# Side-chain replacements in a nanobody against Dps

The surface covered by this nanobody was mostly helical, with a few loop residues alongside, and mixed greasy side chains with charged ones. It belonged to Dps, the bacterial DNA starvation/stationary phase protection protein.

Target sequence: MKLRKTRHPLDKQSREKSVALLNDFLVLAIDLRLQVKQAHWNVRGPNFISLHELFDRLAGELEETIDELAERVTALGGRALGTANRIASKTDLDDLPKKATGGAELVALIADRYASVAECAGLAIERAQKVDDEVTADLFIKTAHGLDRALWFLEATLEVAPEPCGCEESCSVPSPESDGVAADMKSGA

Starting nanobody: DVQLQESGGGSVQAGGSLTLSCTASGLLSDEIITGWYRQAPGKERELIATILPGDIPFYKDSVQGRFIITRDNTGDNTKSTVTLQMNRLKPEDTAVYYCNTHDVYFRRKTWGQGTRVTVSS

The two are predicted to dock like this:
């Protein structure tokens, strides 16, 4: 895609790479917001009012993040790409199960998606740095912090004592898993 | 440093009410999660209620509808008080109750000393 001319100090190749990176991440952010909003509409059971409010707040925070990412694309001379057809064709997030029912189940599903998008934000930081776009890297750092904070709120709603073992099956290297909240909220399967 | 002061424990007859209070003071952010835990004799400590920033409360099923957690927002970040109103108490609610704060910005967890609640039948 052709970039418009700009006085921005980054060279054209760096701007092209950052635009592609931002537009790819924007797909995940938009899909996540839609899934959080769907959880907000459908949550039932104990703590319904609080979960209804929490999901709505998280969706609003994602909307602000989406706007910041999209505006960085245009600041670099690109075109922000966020239509439903693009999201559906490019997203790597699993869709929410249509039959998801309890509030605890929805929290766990949304937390899994937040964790996946946070991992992608971490990779995006590294890639923005490799093209010398430190301002885009800073935006992804801010985004990653917000995703981590939201994940921590989601996990704090779970009724569980922390597990003593923090080891996951991910090469025994601790990833950005949060401290021990999710263990009680295994799905009923 | 953050200091927690818990109050409001004691003995009550079944069906009665008690209000626990947890006041945090010191260097605080505006991103504090506060939880009430309890530990009955011979049992593990369990989280029973939590309140997120923005004053969003969550409850364990065993206390839903009987316990109410609230935060007193006094408009500055040097003091924060969270209360747990416990209604229709049952003998099964007998435990030591602990307040825990987790400041997300400073990554600091602080526990209260615990306050005993005894509910007699």
């Amino acid at each position: 895609m052709k970039l418009r001319k700009t006085r921005h100090p980054l060279d054209k190749q760096s701007r092209e790479k950052s635009v592609a990176l931002l537009n790819d991440f924007l797909v995940l952010a938009i899909d996540l917001r839609l899934q959080v909003k769907q959880a907000h509409w459908n949550v039932r059971g104990p703590n319904f009012i609080s979960l209804h409010e929490l999901f709505d707040r998280l969706a609003g925070e994602l909307e602000e993040t989406i706007d910041e990412l999209a505006e960085r694309v245009t600041a670099l001379g690109g075109r922000a790409l966020g239509t439903a057809n693009r999201i559906a064709s490019k997203t790597d997030l699993d869709d929410l199960p249509k039959k998801a029912t309890g509030g605890a189940e929805l929290v766990a599903l949304i937390a899994d998606r937040y964790a996946s998008v946070a991992e992608c934000a971490g990779l995006a930081i590294e890639r923005a740095q490799k093209v010398d776009d430190e301002v885009t890297a800073d935006l992804f750092i801010k985004t990653a912090h917000g995703l981590d904070r939201a994940l921590w709120f989601l996990e704090a709603t779970l009724e569980v004592a922390p597990e003593p073992c923090g080891c996951e099956e991910s090469c025994s290297v601790p990833s950005p898993e949060s401290d021990g909240v999710a263990a009680d909220m295994k799905s009923g399967a | 440093d953050v200091q927690l002061q818990e109050s409001g424990g004691g003995s009550v007859q079944a069906g009665g009410s008690l209000t626990l209070s947890c006041t945090a003071s010191g260097l605080l952010s505006d991103e504090i999660i506060t939880g009430w835990y309890r530990q009955a004799p011979g049992k593990e400590r369990e989280l029973i209620a939590t309140i997120l920033p923005g004053d969003i409360p969550f409850y364990k099923d065993s206390v839903q509808g009987r316990f109410i957690i609230t935060r007193d927002n006094t408009g500055d970040n040097t003091k924060s008080t969270v209360t747990l109103q416990m209604n229709r108490l049952k003998p099964e609610d007998t435990a030591v109750y602990y307040c825990n704060t987790h400041d997300v910005y400073f990554r600091r967890k602080t526990w209260g000393q615990g306050t005993r609640v005894t509910v007699s039948s």

Every structure was modelled, and every verdict on binding came from a computed score for the interface, not from a measurement. Each mutant was made from, and compared with, the best design so far, called the template. Replacements always refer to the binder, and numbering runs sequentially along each chain rather than by an antibody scheme.

## F58M

The binder's F58, in CDR2, rested against the target's N47, S50, L51, L54 and T157. Replacing it with methionine was predicted to be very damaging. No reliable binding mode emerged, perhaps because a flexible chain supported this patch less well than the ring had.

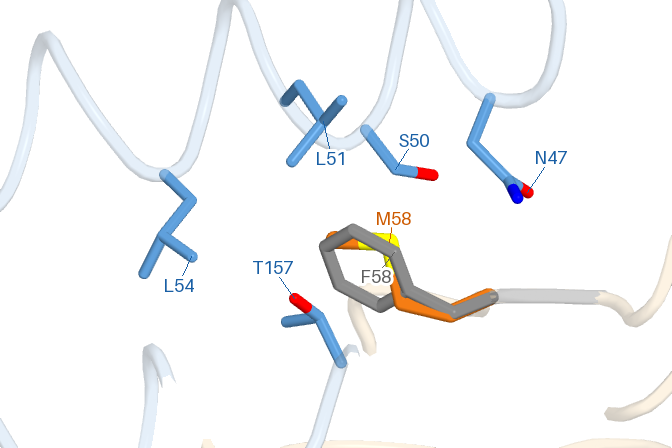
F58M overlaid on the template's pose, with the old side chain gray, the new one orange and target N47, S50, L51, L54 and T157 blue. Each close-up shows one of several predicted models, with close polar atoms joined by dashes; a bond that most other predictions lack is treated as absent in the text.

## I33V/P57H

I33, in CDR1, touched the target's F153 and A156, while the backbone of CDR2's P57 hydrogen-bonded to target S50. The mutant was inferior by the score and could not be placed with confidence. Valine shortens a greasy contact and histidine frees a backbone that proline restrains; either might have mattered.

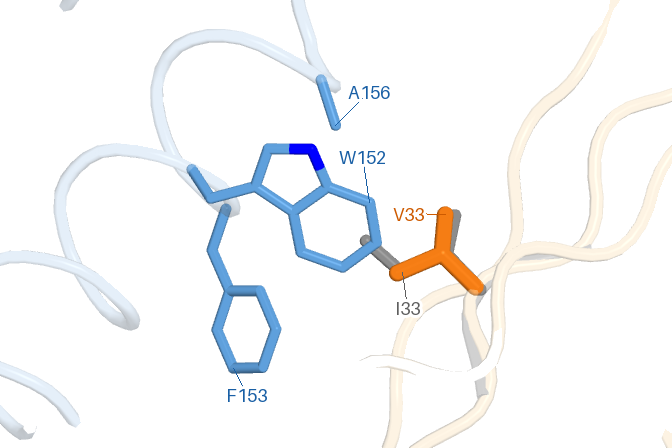
I33V on the template's pose, beside target W152, F153 and A156.

## I56A/F58Y

I56 lay against the target's S50, E53 and L54, sharing part of F58's patch. This pair was predicted to be severely harmful, and the pose became uncertain. Alanine probably gave up packing, while tyrosine may have brought a hydroxyl into greasy surroundings.

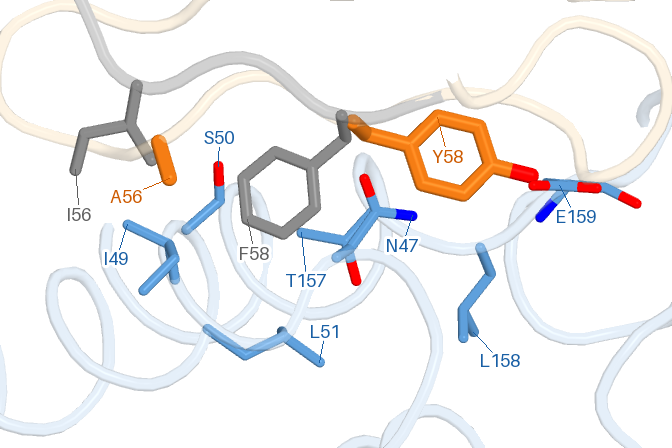
F58Y and I56A on the template's pose, near target N47, S50, L51 and T157.

## F58R/Y59D

Next to F58 and its partly hydrophobic patch, Y59 made a backbone hydrogen bond to target N47. By the score, the doubly charged mutant was far inferior. It had no trustworthy pose, plausibly because charges are costly to shield from water.

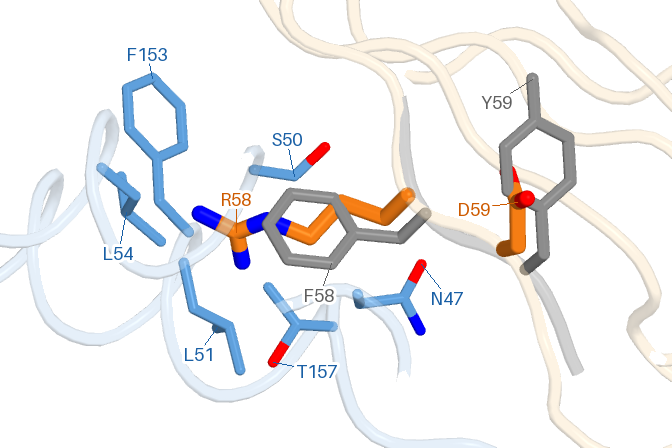
F58R and Y59D on the template's pose, with target N47, L51, L54 and T157.

## L52F/Y59T

CDR2's L52 contacted the target's L54 and F153, bridging two stretches of its chain, and Y59 bonded to target N47. The prediction for these replacements was heavily damaging. Without a dependable model, crowding by the larger ring at 52 was only a guess.

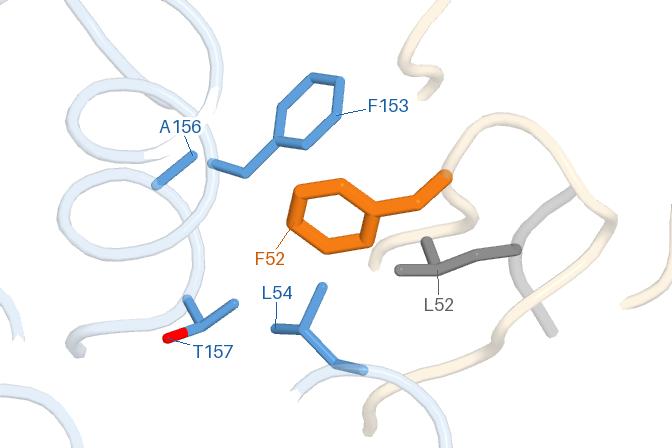
L52F among target L54, F153, A156 and T157.

## G54S/Y59N

The binder's G54 only grazed target E53 and R57, while Y59 held target N47 through its backbone. This mutant proved much inferior by the score, with no convincing placement. The old contacts explained little, since a backbone bond need not depend on the side chain.

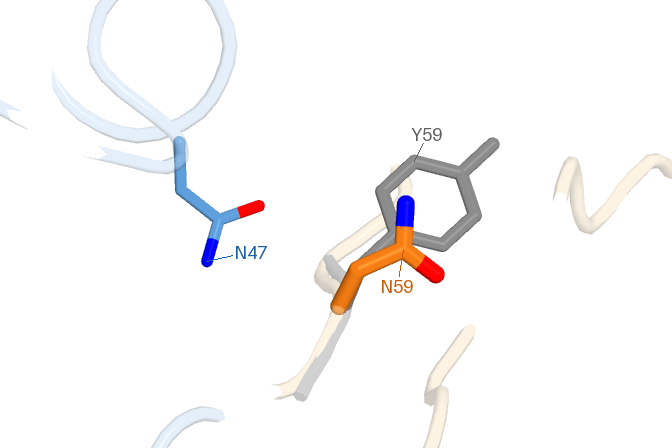
Y59N beside target N47.

## P53F/I56S

P53 leaned on target F153 and made a backbone hydrogen bond to target R57; I56 covered target S50, E53 and L54. The pair was predicted to be very harmful. Its binding mode was unresolved, possibly because CDR2 lost both a stiffening proline and a hydrophobic contact.

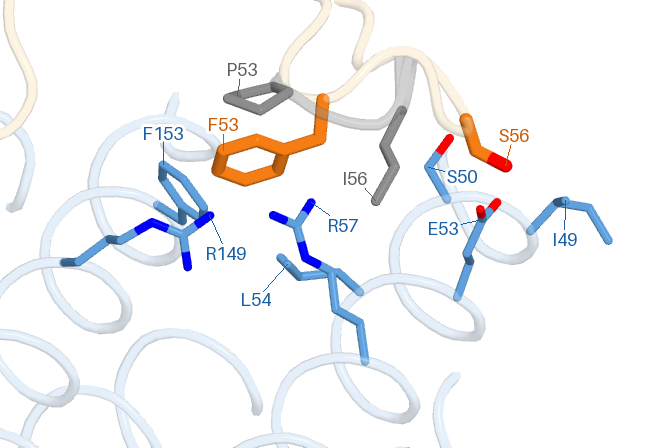
I56S and P53F on the template's pose, near target S50, E53, L54, R57 and F153.

## I33N/F58V

I33 sat on the target's F153 and A156, and F58 on the patch around target L51. A large drop in predicted binding followed their replacement. The complex could not be modelled confidently, and both changes would have reduced the nonpolar surface on offer.

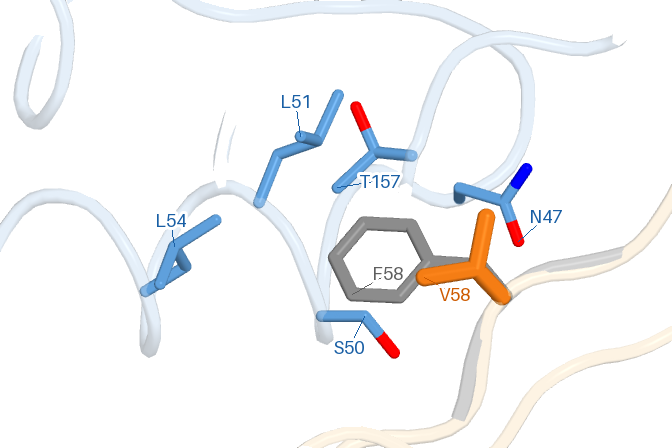
F58V on the template's pose, facing target N47, S50, L51, L54 and T157.

## I33Y/F58N

Here the isoleucine on target F153 and A156 grew, while the phenylalanine on target L51 and L54 turned small and polar. The result was far inferior by the score. No firm pose was found, so crowding at 33 could not be told apart from lost packing at 58.

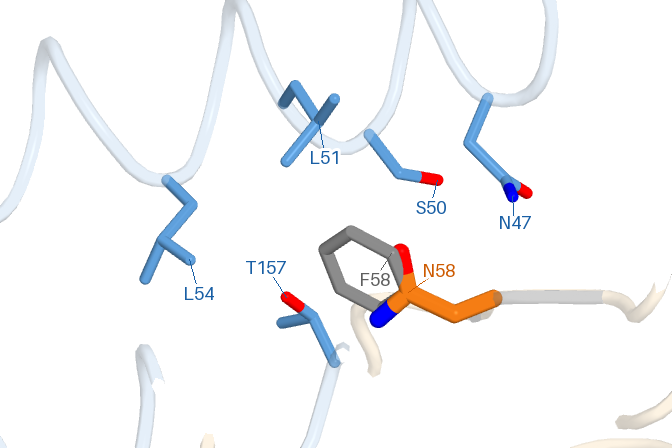
F58N on the template's pose, facing target N47, S50, L51, L54 and T157.

## L52I/Y59S

L52, touching target L54 and F153, became its isomer, and Y59, bonded to target N47, became serine. Together they were predicted to be harmful, and the placement was unreliable. Every mutant lacking Y59 had fared poorly, but each carried a second replacement that could have been responsible.

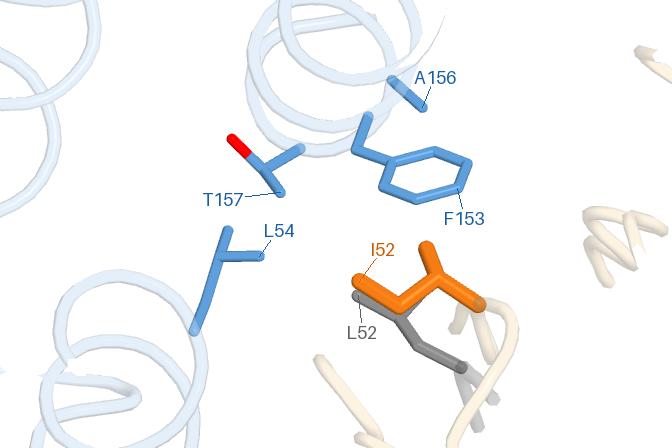
L52I among target L54, F153, A156 and T157.

## F58H/V104S

V104, in CDR3, touched target W152, while F58 met target L51, L54 and their neighbours. This combination was predicted to be strongly damaging. It yielded no credible pose, perhaps because two greasy contacts became polar at once.

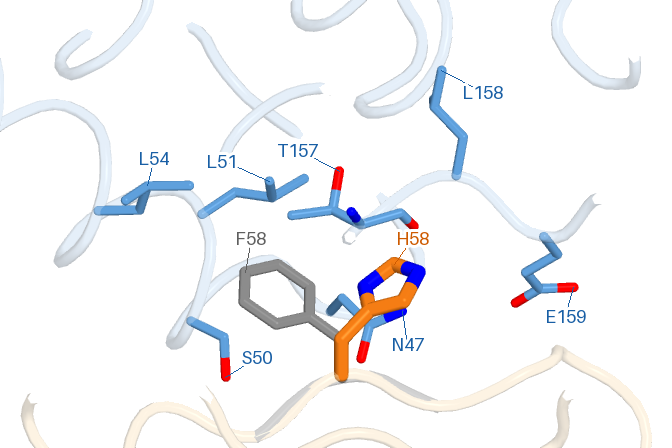
F58H on the template's pose, near target N47, L51, L54 and T157.

## G54W

With no side chain, G54 had made only glancing contact with target E53 and R57. Tryptophan was predicted to be highly advantageous, and this mutant became the template.

The pose shifted, and the new ring packed against the target's L54, R57, L58, E61 and F153. It probably covered hydrophobic surface that glycine had left bare, including the nonpolar stems of the two charged residues. As the only replacement, it could take the credit.

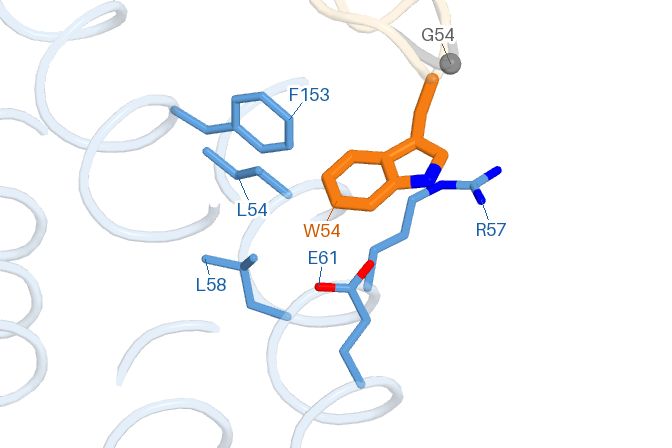
G54W with target L54, R57, L58, E61 and F153.

## F58I/V104L

Both positions stayed hydrophobic: 58, originally on target N47, S50, L51, L54 and T157, and 104, on target W152. The mutant was superior by the score, and both replacements were carried forward.

I58 touched target T157 and V160, and L104 reached target F153 as well as W152, although I33 lost F153. Leucine's extra reach may have helped, and the shifted pose may have suited a smaller residue at 58. Their shares could not be separated, but a ring at 58 was evidently dispensable in this setting.

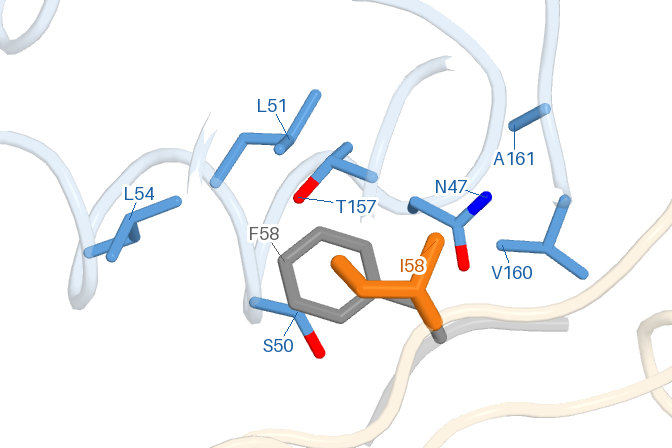
F58I with target residues including L51, L54, T157 and V160.

## F106Y

F106, in CDR3, had no lasting contact with Dps. Tyrosine was predicted to be harmless but no better, so the template stood. It made no stable contact either, which probably left its hydroxyl with little to contribute.

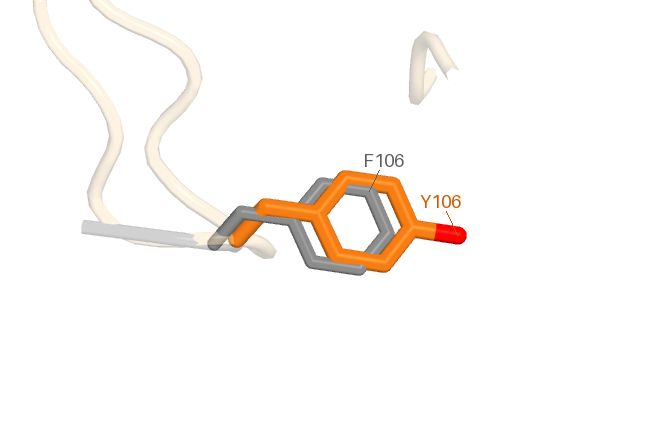
F106Y, with no target residue near enough to draw.

## P53I/L104E

P53 rested on target F153, and L104 on target W152 and F153. By the score, this mutant was greatly inferior.

I53 still touched F153, but E104 kept only W152, and the binder's E31 lost its salt bridge to target R149. New contacts from I33 to target W152 and F153, and from I58 to target N47, did not compensate. A charge against aromatic rings, or the loss of proline's rigidity, may have been to blame.

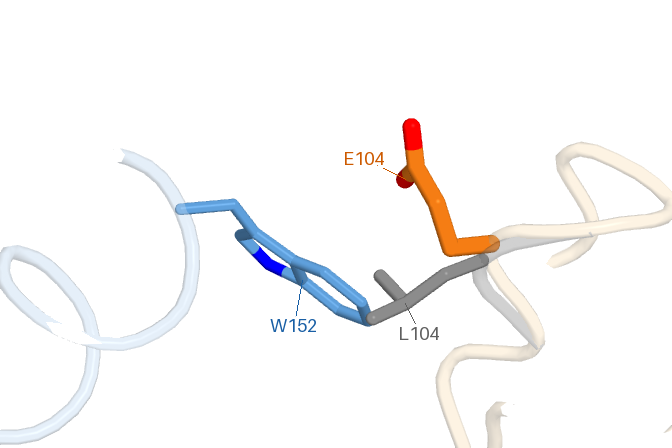
L104E beside target W152, with the old binder overlaid on the new pose.

## W54G/L104V

W54 covered target L54, R57, L58, E61 and F153, and L104 lay on target W152 and F153. Restoring the original residues was predicted to be extremely damaging, and no reliable pose remained. Only I58 now differed from the start, suggesting that it needed the support of one or both larger side chains.

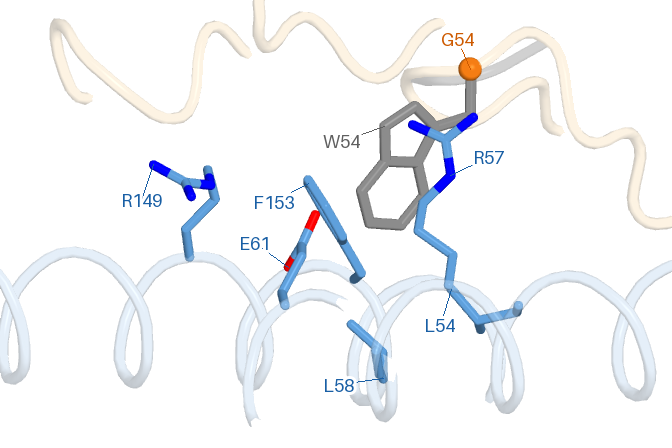
W54G with target L54, R57, L58, E61, R149 and F153.

## P57A/L104I

P57 bonded through its backbone to target S50, and L104 touched target W152 and F153. These replacements were predicted to be harmful. A57 and I104 kept all those contacts, and I58 gained target N47, so the contacts did not explain the decline. A looser CDR2 or a subtly poorer fit at 104 was possible.

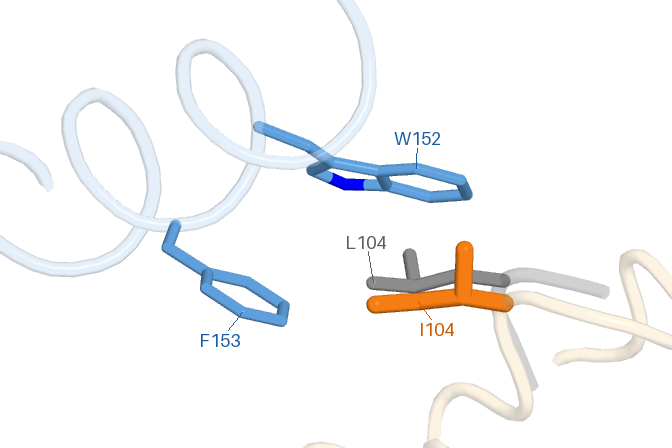
L104I against target W152 and F153.

## T34D/K109P

Neither T34 in CDR1 nor K109 in CDR3 touched Dps consistently. The pair was predicted to be helpful and entered the template.

The new residues also stayed off the target, but I33 gained packing on target W152, H102 gained a hydrogen bond to it, and L104 traded target F153 for R149. The benefit was probably indirect, through loop shape, and could not be assigned to either replacement.

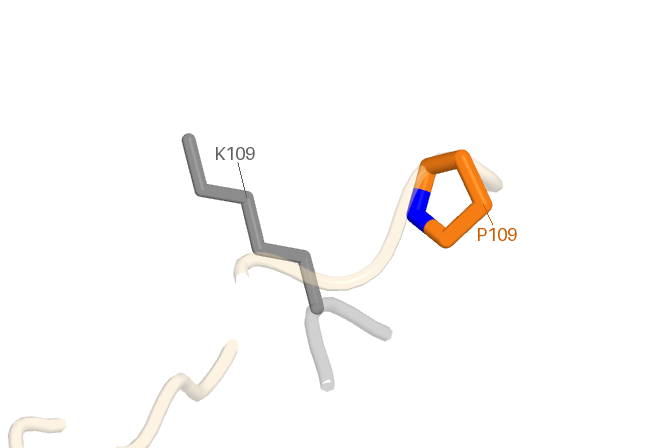
K109P, with the old binder overlaid on the new pose and no target residue near enough to draw.

## What the predictions favor on Dps

The best design carried T34D/G54W/F58I/V104L/K109P. It was far superior to the start by the score, and its interface was modelled with confidence.

Final nanobody: DVQLQESGGGSVQAGGSLTLSCTASGLLSDEIIDGWYRQAPGKERELIATILPWDIPIYKDSVQGRFIITRDNTGDNTKSTVTLQMNRLKPEDTAVYYCNTHDLYFRRPTWGQGTRVTVSS

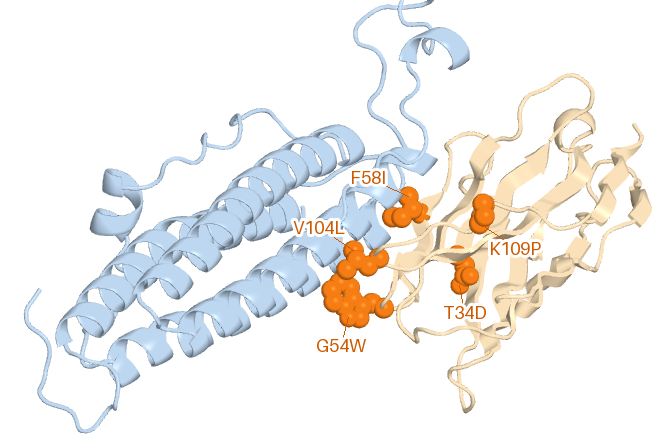
The whole final complex, with the target pale blue, the binder pale orange and the side chains that differ from the start as orange spheres.

The predictions favored hydrophobic coverage, above all tryptophan at binder position 54, spread over target L54, R57, L58, E61 and F153. Around it, the binder's L52, P53 and I56 supplied compact nonpolar packing. Isoleucine at 58, on target T157 and V160, was favored in the company of W54 and L104. Target W152 anchored the other side, contacted by the binder's I33, H102 and L104.

Polar links completed the modelled interface. The binder's E31 and R107 formed salt bridges with target R149 and E159, respectively. The backbones of P57 and Y59 hydrogen-bonded to target S50 and N47, and the binder's H102 and Y105 to target W152 and H145.

The predictions argued against polar or charged residues at 58 and 104, shrinking I56, and giving up I33, L52, Y59 or the CDR2 prolines, although those warnings came from paired replacements. They favored keeping the greasy contacts, filling bare hydrophobic surface, and considering loop positions that do not touch Dps themselves.